Engineer: The target is an SCP2 domain-containing protein from Bacillota: MTIAELLEKLKAQIAANPAKIANLKATYQFELTGEGGGTYHAVFDNGQYKIGEGPVENPGCTITMATSDFFALMERKLNPMAAFMSGKLKIRGDMGQAMKLHQLFS

The starting antibody Fv, numbered sequentially along each chain, is: VH: EVQLVQSGAEVKKPGSSVKVSCKASGGTFKAYAFSWVRQAPGQGLEWMGAIYLRYDFTNYAQKFQGRVTITADESTSTAYMELSSLRSEDTAVYYCARFDDGDEPRWYWGQGTLVTVSS VL: NFMLTQPHSVSESPGKTVTISCTRSSGSIDDDFIQWYQQRPGSAPTTVIYEDNKRPSGVPDRFSGSIDSSSNSASLTISGLKTEDEADYYCQSDDFSLLRMIFGGGTKLTVL

Co-folded model of the target and the binder:
């Protein structure tokens, strides 16, 4: 899986159920380390969204993972609670907004 | 190698408080979470709350909010659970459980602490 | 917020196979991993399955876990039942959205 493939899946999921983001207002930064990684951002504004490369100013939360662990999480091969407690999934900023991402991808 | 040893059984009067300890041995203390789970006689397992050490974050079940306090002391590798305003229905075995992200990422359990609340 | 529902009791004869179900009330059973614990009288729970279907070291391979997305449930299957398997069994999930443990109500297994 690549970041481009993940983004297309996310866009398809949102298009299939736009209610998931209807009341979401949050700014996320993703710092994916290792091969195939990079910095990305996602901005949600009550039904509208923008996903782009690079950092964003004043993110509400920043999520840091190794790229391989991030794909394992999305493929349900990595336990999100175990990743959180071990520090494979690092969260800075608003914890509640970070947890809403899990619900969004479900 | 990770072992959890809890403090001994206690007999308490209604209205008092109890503080149960859970000492971890082996490995390093810092990156784990501790949950507290109780079991009244003949009943199921009931989650009370947890402390997530990496984030210095505690979370309590709504039923116990306001009566339970969960803390940890890194210098002694010990987690604590304090339950206040005790009643007879708080009679239970109190377990600590620690998440260990080794080769088998799962919860590991202490031996349990019987707390009896009686007049 | 979800609940895990288990049968109150199950029974089966030595040498046979039993399956204990664990049904998730809301959201998908696939969202959060399922653990299974065995608890003998007077003892702390011990893990027999973690992450849906993995056995800790020392747990016999006659214990297995599975997930059924269509019924939104997990199952613990114990084959070749032994009298020593008589215990209470709990399913458990880590609800990541709320950072808490969720337990099933427990199932008493009787080996007749």
């Amino acid at each position: 899986m690549t970041i481009a493939e993940l983004l297309e899946k996310l866009k398809a999921q949102i298009a299939a159920n736009p209610a998931k983001i209807a009341n979401l207002k949050a700014t996320y930064q993703f710092e994916l380390t290792g091969e195939g990684g990079g910095t990305y951002h996602a901005v949600f504004d009550n039904g509208q969204y923008k996903i782009g490369e690079g950092p964003v100013e004043n993110p509400g939360c920043t999520i840091t993972m190794a790229t391989s662990d991030f794909f394992a999480l999305m493929e349900r091969k990595l336990n999100p609670m175990a990743a959180f407690m071990s520090g494979k999934l690092k969260i800075r900023g608003d914890m509640g907004q970070a947890m809403k991402l899990h619900q969004l991808f479900s | 190698e990770v072992q959890l040893v809890q403090s001994g059984a206690e007999v308490k009067k209604p209205g008092s408080s109890v503080k149960v300890s859970c000492k971890a041995s082996g490995g390093t203390f810092k990156a784990y979470a501790f949950s507290w789970v109780r079991q009244a006689p003949g009943q199921g397992l009931e989650w009370m709350g947890a402390i997530y050490l990496r984030y210095d974050f505690t979370n309590y079940a709504q039923k116990f909010q306001g009566r339970v306090t969960i803390t940890a002391d890194e210098s002694t590798s010990t987690a604590y659970m304090e339950l206040s305003s005790l009643r007879s229905e708080d009679t239970a075995v109190y377990y600590c459980a620690r998440f260990d992200d080794g080769d088998e990422p799962r919860w590991y359990w202490g031996q349990g602490t019987l707390v009896t609340v009686s007049s | 917020n979800f609940m895990l529902t288990q049968p109150h009791s199950v029974s089966e004869s030595p040498g046979k196979t039993v399956t204990i179900s664990c049904t998730r009330s809301s959201g998908s059973i696939d969202d959060d991993f399922i653990q299974w614990y065995q608890q003998r009288p007077g003892s702390a729970p011990t893990t027999v399955i973690y992450e849906d279907n993995k056995r800790p070291s020392g747990v016999p391979d006659r214990f297995s876990g599975s997930i059924d997305s269509s019924s939104n449930s997990a199952s613990l299957t114990i084959s070749g039942l032994k009298t020593e398997d008589e215990a209470d069994y709990y399913c458990q999930s880590d609800d990541f959205s709320l950072l808490r443990m969720i337990f099933g109500g427990g199932t008493k297994l009787t080996v007749l």

Analyst: All structures and binding outcomes here are computed predictions, not measurements.

Engineer: Suppose heavy-chain p.Asp101Pro and light-chain p.Asp32Asn and p.Leu99Met are present. On the target, Asp101 touches Ser86, Asp32 grazes Arg76 and His102, and Leu99 meets Met81, Phe84 and Met99. Would the binder be poorer?

Analyst: No, it is predicted to be about as good, so the starting design stays. The proline reaches target Ala82 and Met85, the asparagine has no steady partner, and the methionine keeps only target Phe84. Gains and losses may cancel.

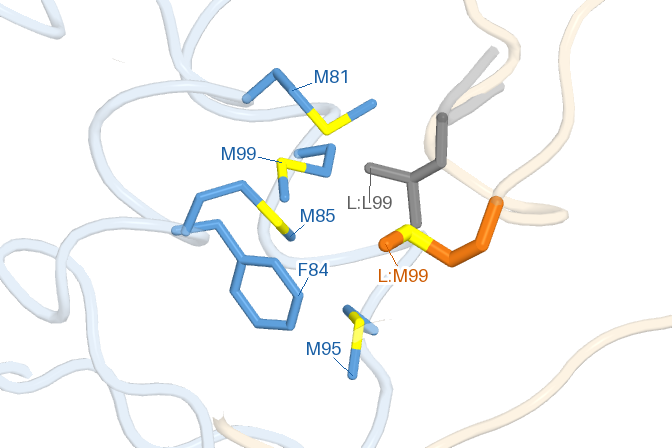
Light-chain p.Leu99Met, old side chain gray and new orange, with target Met81, Phe84, Met85, Met95 and Met99 in blue. Throughout, dashed lines are the polar contacts of just the one model drawn; only those that persist from model to model count as bonds in the text.

Engineer: Would heavy-chain p.Tyr52Phe with p.Asp101Pro make the binder better? Tyr52 lies against target Phe84 and Met85, and Asp101 against Ser86.

Analyst: Probably, yes; the prediction makes this the best design so far. Phe52 keeps both partners, and Pro101 again reaches target Ala82 and Met85. Shedding a hydroxyl and a charge may suit this hydrophobic patch, though neither mutation is tested alone.

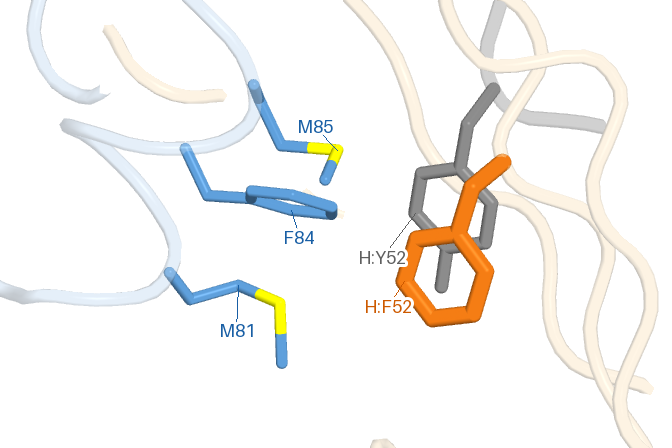
Heavy-chain p.Tyr52Phe with target Met81, Phe84 and Met85.

Engineer: Is the light-chain p.Asp32Glu, p.Glu51Tyr and p.Phe96Tyr variant predicted to bind more tightly than that design? Asp32 and Glu51 hydrogen-bond to target His102 and Asn79 respectively, while Phe96 nestles among target Pro80, Met81, Phe84, Leu89, Met99 and His102.

Analyst: No; predicted binding is weaker. Glu32 forms a salt bridge with target Lys100, Tyr51 touches Asn79 without the hydrogen bond, and Tyr96 retains only Met81 and Met99. Its hydroxyl may fit that largely nonpolar pocket poorly, but all three mutations could contribute.

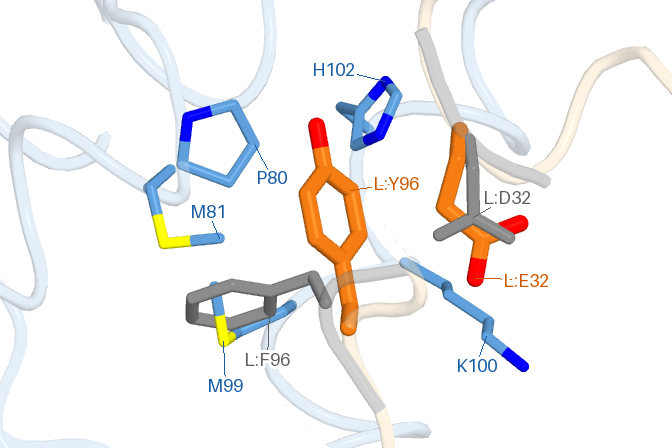
Light-chain p.Phe96Tyr and p.Asp32Glu, the old binder overlaid on the new pose, with target Pro80, Met81, Met99, Lys100 and His102.

Engineer: Would you keep or drop a variant with heavy-chain p.Leu53Arg and light-chain p.Met101Phe? Neither original residue touches the target steadily.

Analyst: Drop it; predicted binding suffers. Arg53 finds no steady partner, while Phe101 reaches target Met81. Heavy-chain Tyr55 loses its hydrogen bond to the backbone of target Phe84, which might outweigh the added packing.

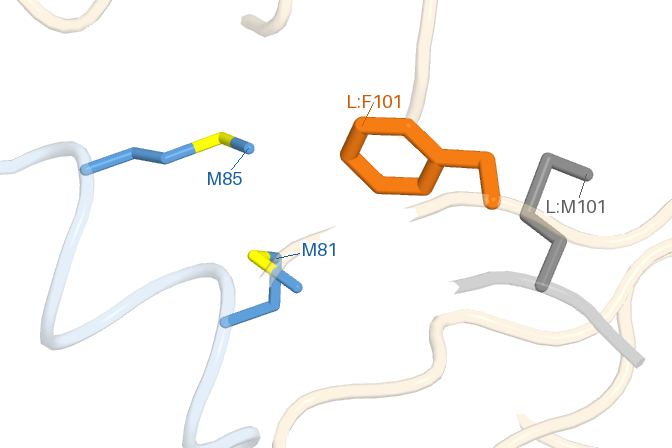
Light-chain p.Met101Phe with target Met81 and Met85.

Engineer: Is modelled binding enhanced by light-chain p.Phe33Trp and p.Leu99Tyr? Phe33 rests on target Arg76, Asn79 and Pro80, and Leu99 on target Met81, Phe84 and Met99.

Analyst: No, it is predicted to diminish. Trp33 loses target Pro80. Tyr99 gives up target Met81 and Met99 for packing and a backbone hydrogen bond at Met95. Both larger side chains may fit less snugly.

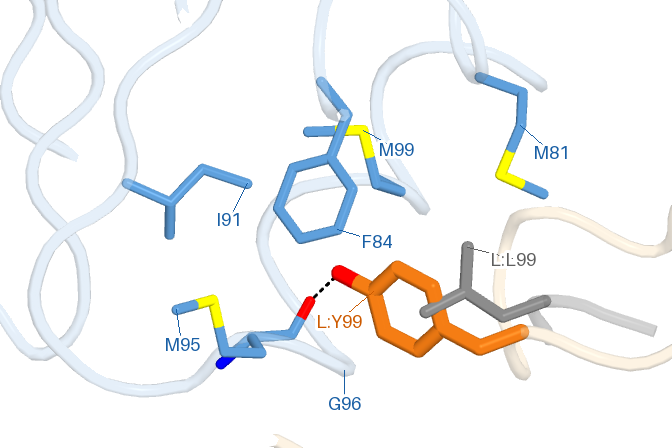
Light-chain p.Leu99Tyr with target residues including Met81, Phe84, Met95 and Met99.

Engineer: Suppose heavy-chain p.Ala31Lys and p.Phe99Trp accompany light-chain p.Leu99Met. On the target, Ala31 grazes Met85, Phe99 covers Met81, Ala82 and Met85, and Leu99 meets Met81, Phe84 and Met99. Would the binder be poorer?

Analyst: Yes, poorer in the prediction. All three positions keep their partners, but heavy-chain Pro101 and Pro105 lose target Ala82, and Pro105 also loses Asn79. The bulky tryptophan may displace its own loop, though its effect isn't isolated.

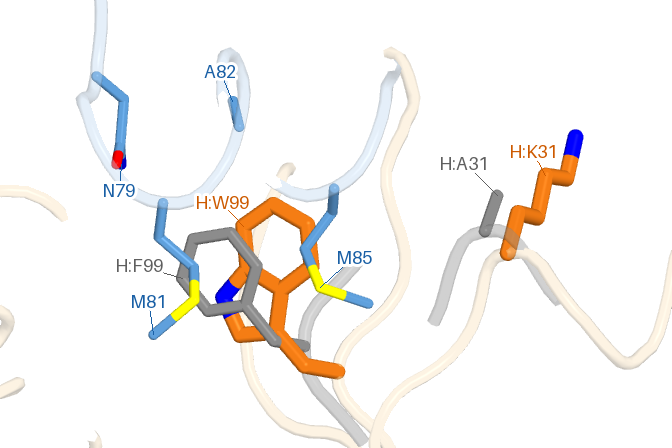
Heavy-chain p.Phe99Trp and p.Ala31Lys with target Asn79, Met81, Ala82 and Met85.

Engineer: Would heavy-chain p.Phe99Tyr with light-chain p.Arg100Gly make the binder better? Phe99 has those same partners, and Arg100 has no steady one.

Analyst: Probably not; predicted binding looks unchanged, so neither is kept. Tyr99 preserves the packing and hydrogen-bonds to the backbone of target Ala82. Losses elsewhere, including heavy-chain Pro101's contact with that alanine, may offset the bond.

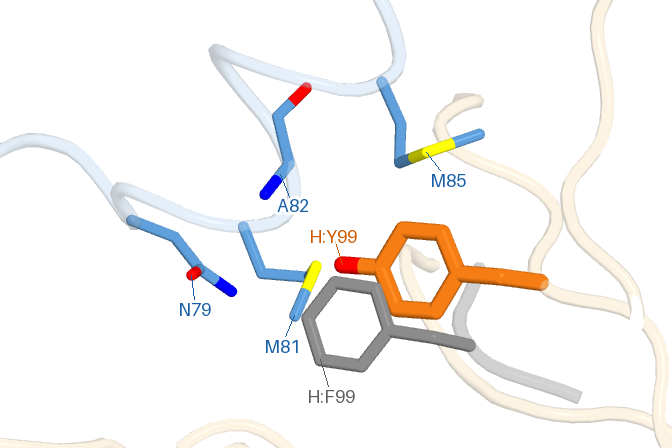
Heavy-chain p.Phe99Tyr with target Asn79, Met81, Ala82 and Met85.

Engineer: Is a variant with heavy-chain p.Ala33Ser and p.Leu53Arg plus light-chain p.Met101Phe expected to bind more tightly than the best design so far? Of the original residues, only Ala33 has a steady contact, with target Met85.

Analyst: Yes, it is predicted to bind more tightly, and all three carry forward. Ser33 still touches target Met85, Arg53 has no steady partner, and Phe101 spans target Met81 and Met85. Heavy-chain Arg54 and Tyr55 shift their hydrogen bonds to the target backbone at Ser86 and Ile91. The other two mutations fare worse without serine, so it makes the difference in this combination, perhaps by subtly repositioning nearby loops.

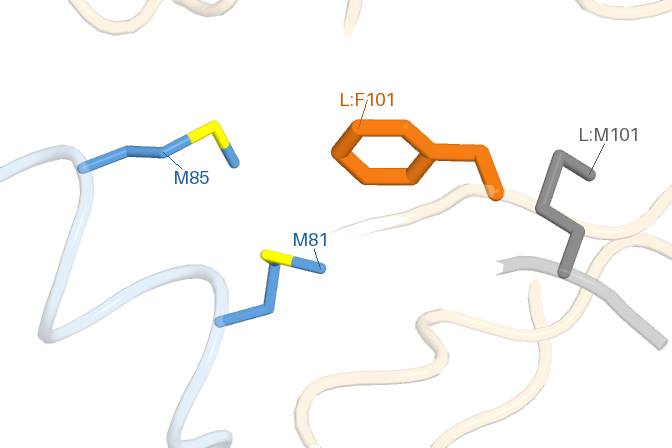
Light-chain p.Met101Phe with target Met81 and Met85.

Engineer: Would you keep or drop heavy-chain p.Phe99Tyr alone? Phe99 now touches target Ala82 and Met85.

Analyst: Either way; predicted binding doesn't shift, and phenylalanine stays. Tyrosine makes the same contacts, suggesting that the ring does the work and the hydroxyl is merely tolerated.

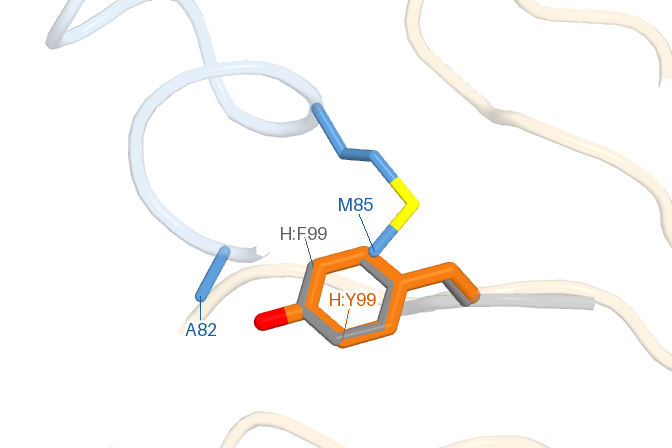
Heavy-chain p.Phe99Tyr with target Ala82 and Met85.

Engineer: Is predicted binding enhanced by heavy-chain p.Pro101Asn with light-chain p.Phe33Asp? Pro101 now touches target Ser86, and Phe33 lies across target Arg76, Leu78, Asn79 and Pro80.

Analyst: No, modelled binding is diminished. Asn101 keeps target Ser86, but Asp33 holds only Asn79, with a hydrogen bond. That bond probably cannot replace the ring's broad coverage, and losing proline's rigidity may also cost something.

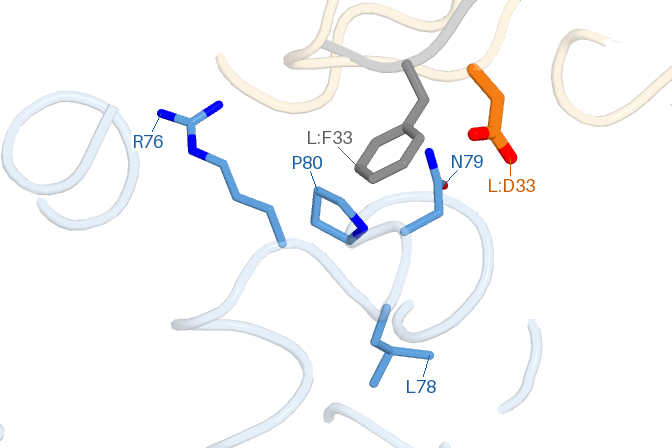
Light-chain p.Phe33Asp with target Arg76, Leu78, Asn79 and Pro80.

Engineer: Suppose light-chain p.Asp31Arg is present, replacing a residue that touches target Ser106. Would the binder be poorer?

Analyst: No, it is predicted to be better, and becomes the best design so far. Arg31 lies against target His102, light-chain Asp32 gains a hydrogen bond to that histidine, and heavy-chain Phe57 reaches target Met95. Arginine's length, or reduced repulsion within a run of aspartates, may help settle the light-chain loop.

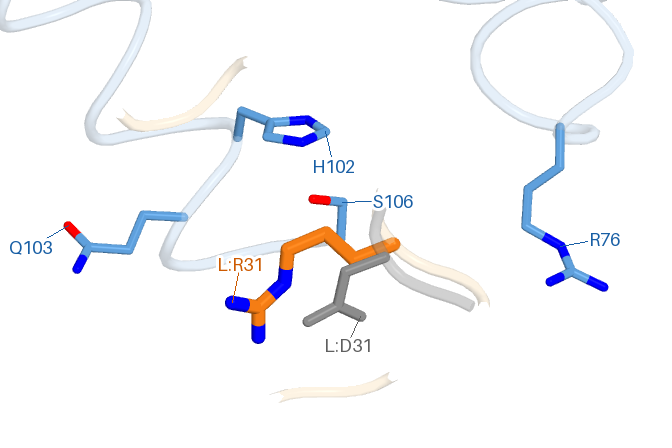
Light-chain p.Asp31Arg with target Arg76, His102, Gln103 and Ser106.

Engineer: Would heavy-chain p.Phe52Ser with light-chain p.Phe33Leu and p.Phe96Tyr make the binder better? On the target, Phe52 covers Met81, Phe84 and Met85, Phe33 covers Leu78 through Pro80, and Phe96 fills its pocket.

Analyst: Probably not; the prediction looks far worse. No reliable bound arrangement emerges, so the new contacts are unknown. Removing two rings and making a third more polar plausibly sacrifices too much hydrophobic packing.

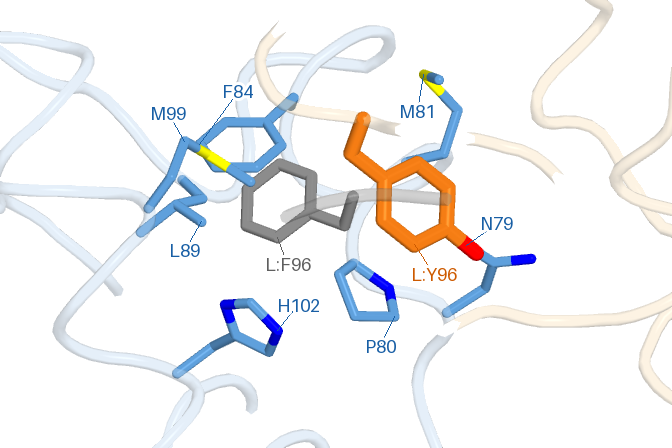
Light-chain p.Phe96Tyr with target residues including Pro80, Met81, Phe84, Leu89, Met99 and His102.

Engineer: Is the variant with heavy-chain p.Phe57Leu and light-chain p.Phe96Asp predicted to bind more tightly than the best design so far? Phe57 touches target Met95, and Phe96 occupies the same pocket.

Analyst: No; predicted binding is far weaker. Leu57 only grazes target Met95. Asp96 abandons the hydrophobic partners, touching target Gln103 and making backbone hydrogen bonds with His102 and Gln103. Burying a charge is costly, so the vacated pocket is the likelier cause, though both mutations may matter.

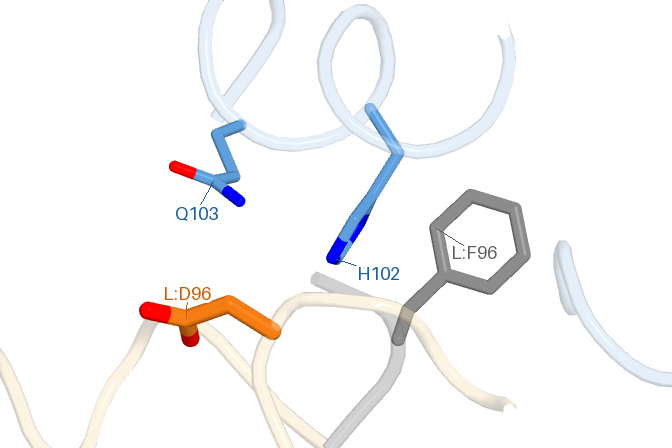
Light-chain p.Phe96Asp, the old binder overlaid on the new pose, with target His102 and Gln103.

Engineer: Would you keep or drop heavy-chain p.Arg54Leu with light-chain p.Glu51Ser? Arg54 hydrogen-bonds to the backbone of target Ser86 and touches Gly87; Glu51 touches target Asn79.

Analyst: Either way; computed binding holds level, and neither carries forward. Leu54 only brushes target Phe84 through Gly87, and Ser51 scarcely reaches Asn79. The old contacts may matter little, or a new salt bridge between light-chain Asp52 and target Arg76 may compensate.

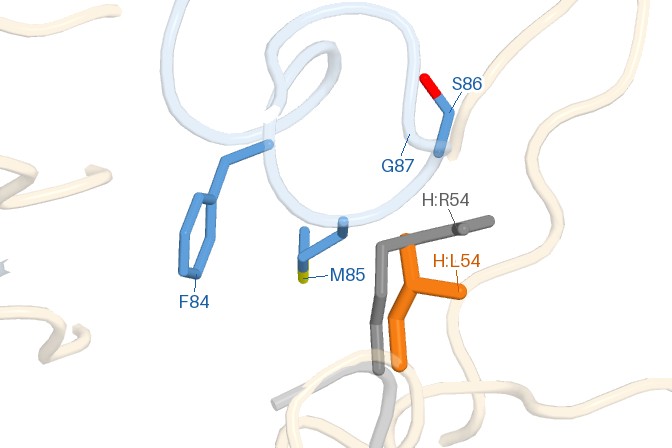
Heavy-chain p.Arg54Leu with target Phe84, Met85, Ser86 and Gly87.

Engineer: Is computed binding enhanced by light-chain p.Asp30Gly, p.Phe33Tyr and p.Phe96Trp? Asp30 grazes target Arg76, Phe33 covers target Leu78 through Pro80, and Phe96 sits in its pocket.

Analyst: No, it is predicted to fall sharply. Both new rings keep the old partners, and Gly30 and Tyr33 add backbone-mediated hydrogen bonds with target Arg76. Elsewhere, hydrogen bonds to target Ile91 and His102 vanish, as does heavy-chain Phe57's contact with target Met95. Larger rings or a looser loop may disturb the fit, but the contacts don't fully explain so large a drop.

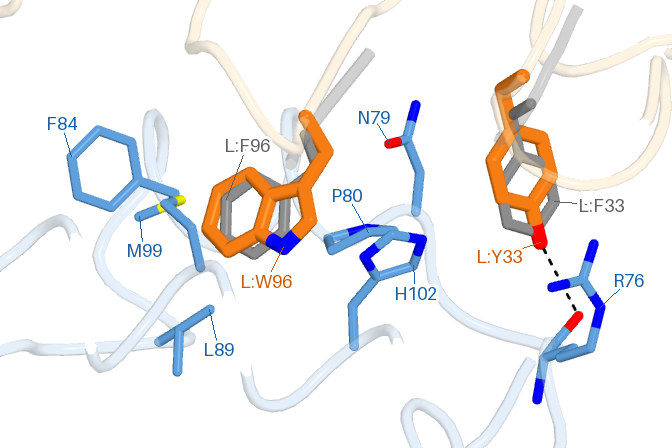
Light-chain p.Phe96Trp and p.Phe33Tyr with target residues including Arg76, Asn79, Pro80, Phe84 and His102.

Engineer: Suppose light-chain p.Phe96Met alone replaces the ring among target Pro80, Met81, Phe84, Leu89, Met99 and His102. Would the binder be poorer?

Analyst: Yes, a poorer binder is predicted. Methionine keeps target Pro80, Met81 and His102 but loses the rest. Hydrophobicity alone seems insufficient; the pocket appears to prefer phenylalanine's flat shape.

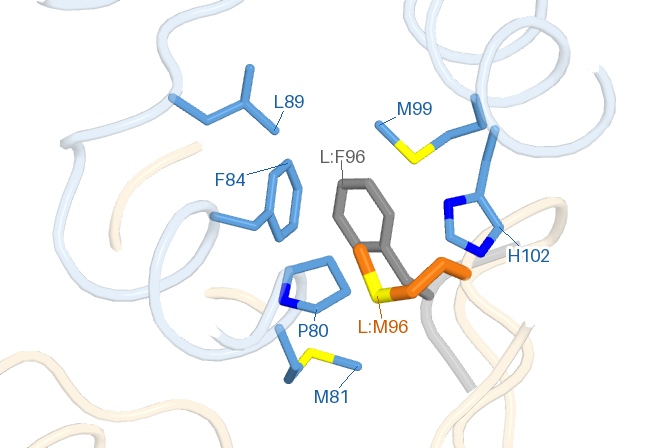
Light-chain p.Phe96Met with target Pro80, Met81, Phe84, Leu89, Met99 and His102.

Engineer: Would heavy-chain p.Pro101Asp with light-chain p.Arg31Asp and p.Phe101Met make the binder better? On the target, Pro101 touches Ser86, Arg31 touches His102, and Phe101 spans Met81 and Met85.

Analyst: Probably not; restoring these starting residues looks far worse in the prediction. Asp101 keeps target Ser86, Asp31 merely grazes target Arg76 and Ser106, and Met101 has no steady contact. Losing the arginine probably hurts, given its benefit alone, and reduced packing on the target methionines may add to that.

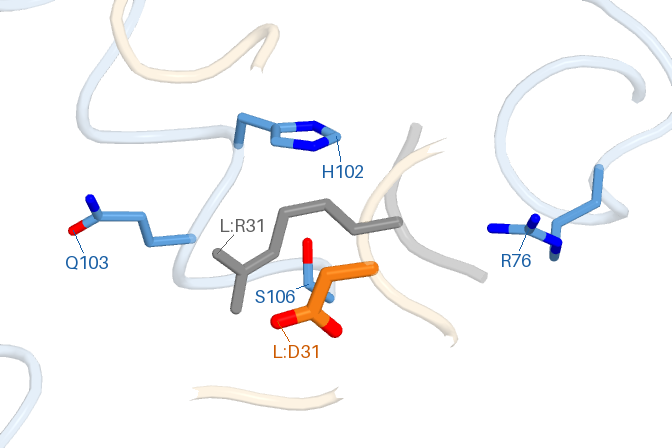
Light-chain p.Arg31Asp with target Arg76, His102, Gln103 and Ser106.

Engineer: Is the heavy-chain p.Phe29Tyr variant expected to bind more tightly than the best design so far? Phe29 touches target Ser86.

Analyst: No, predicted binding is essentially unchanged, so phenylalanine stays. Tyr29 makes no steady target contact, which suggests the lost one contributes little.

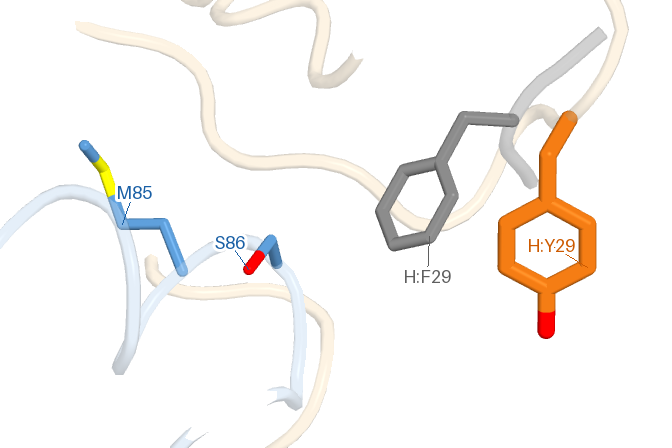
Heavy-chain p.Phe29Tyr with target Met85 and Ser86.

Engineer: Which design is best overall?

Analyst: The one carrying heavy-chain p.Ala33Ser, p.Tyr52Phe, p.Leu53Arg and p.Asp101Pro with light-chain p.Asp31Arg and p.Met101Phe. It is predicted to bind far better than the start, with a confidently modelled interface. Its sequence is: VH: EVQLVQSGAEVKKPGSSVKVSCKASGGTFKAYSFSWVRQAPGQGLEWMGAIFRRYDFTNYAQKFQGRVTITADESTSTAYMELSSLRSEDTAVYYCARFDPGDEPRWYWGQGTLVTVSS VL: NFMLTQPHSVSESPGKTVTISCTRSSGSIDRDFIQWYQQRPGSAPTTVIYEDNKRPSGVPDRFSGSIDSSSNSASLTISGLKTEDEADYYCQSDDFSLLRFIFGGGTKLTVL

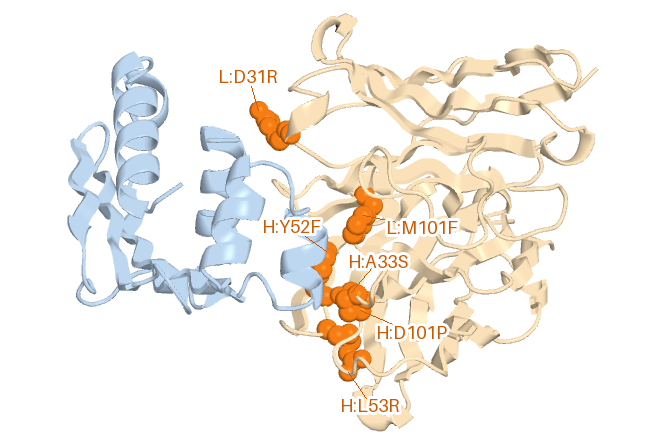
The final complex, target pale blue and binder pale orange, with side chains that differ from the start as orange spheres.

Engineer: What does this target want from a binder?

Analyst: The predictions favor closely fitted hydrophobic side chains around target Met81, Phe84, Met85 and Met99. Light-chain Phe96 is the clearest case, since every variant replacing it fares worse. Light-chain Leu99 and Phe101 and heavy-chain Phe52 and Phe99 complete that surface, the last also tolerating tyrosine.

Around it, they favor light-chain Phe33 over target Leu78 through Pro80, and light-chain Arg31 against target His102. Heavy-chain Tyr55 supplies hydrogen bonds to the target backbone, though it is never varied. Heavy-chain Ser33, Phe52, Arg53 and Pro101 and light-chain Phe101 are supported only in combinations, while heavy-chain positions 29 and 54 appear more forgiving.

The predictions argue against trading the central rings for small polar or charged residues, and against enlarging side chains that already fit: every variant introducing tryptophan fares worse, although always alongside other mutations. On this target, an extra hydrogen bond is not expected to make up for lost packing.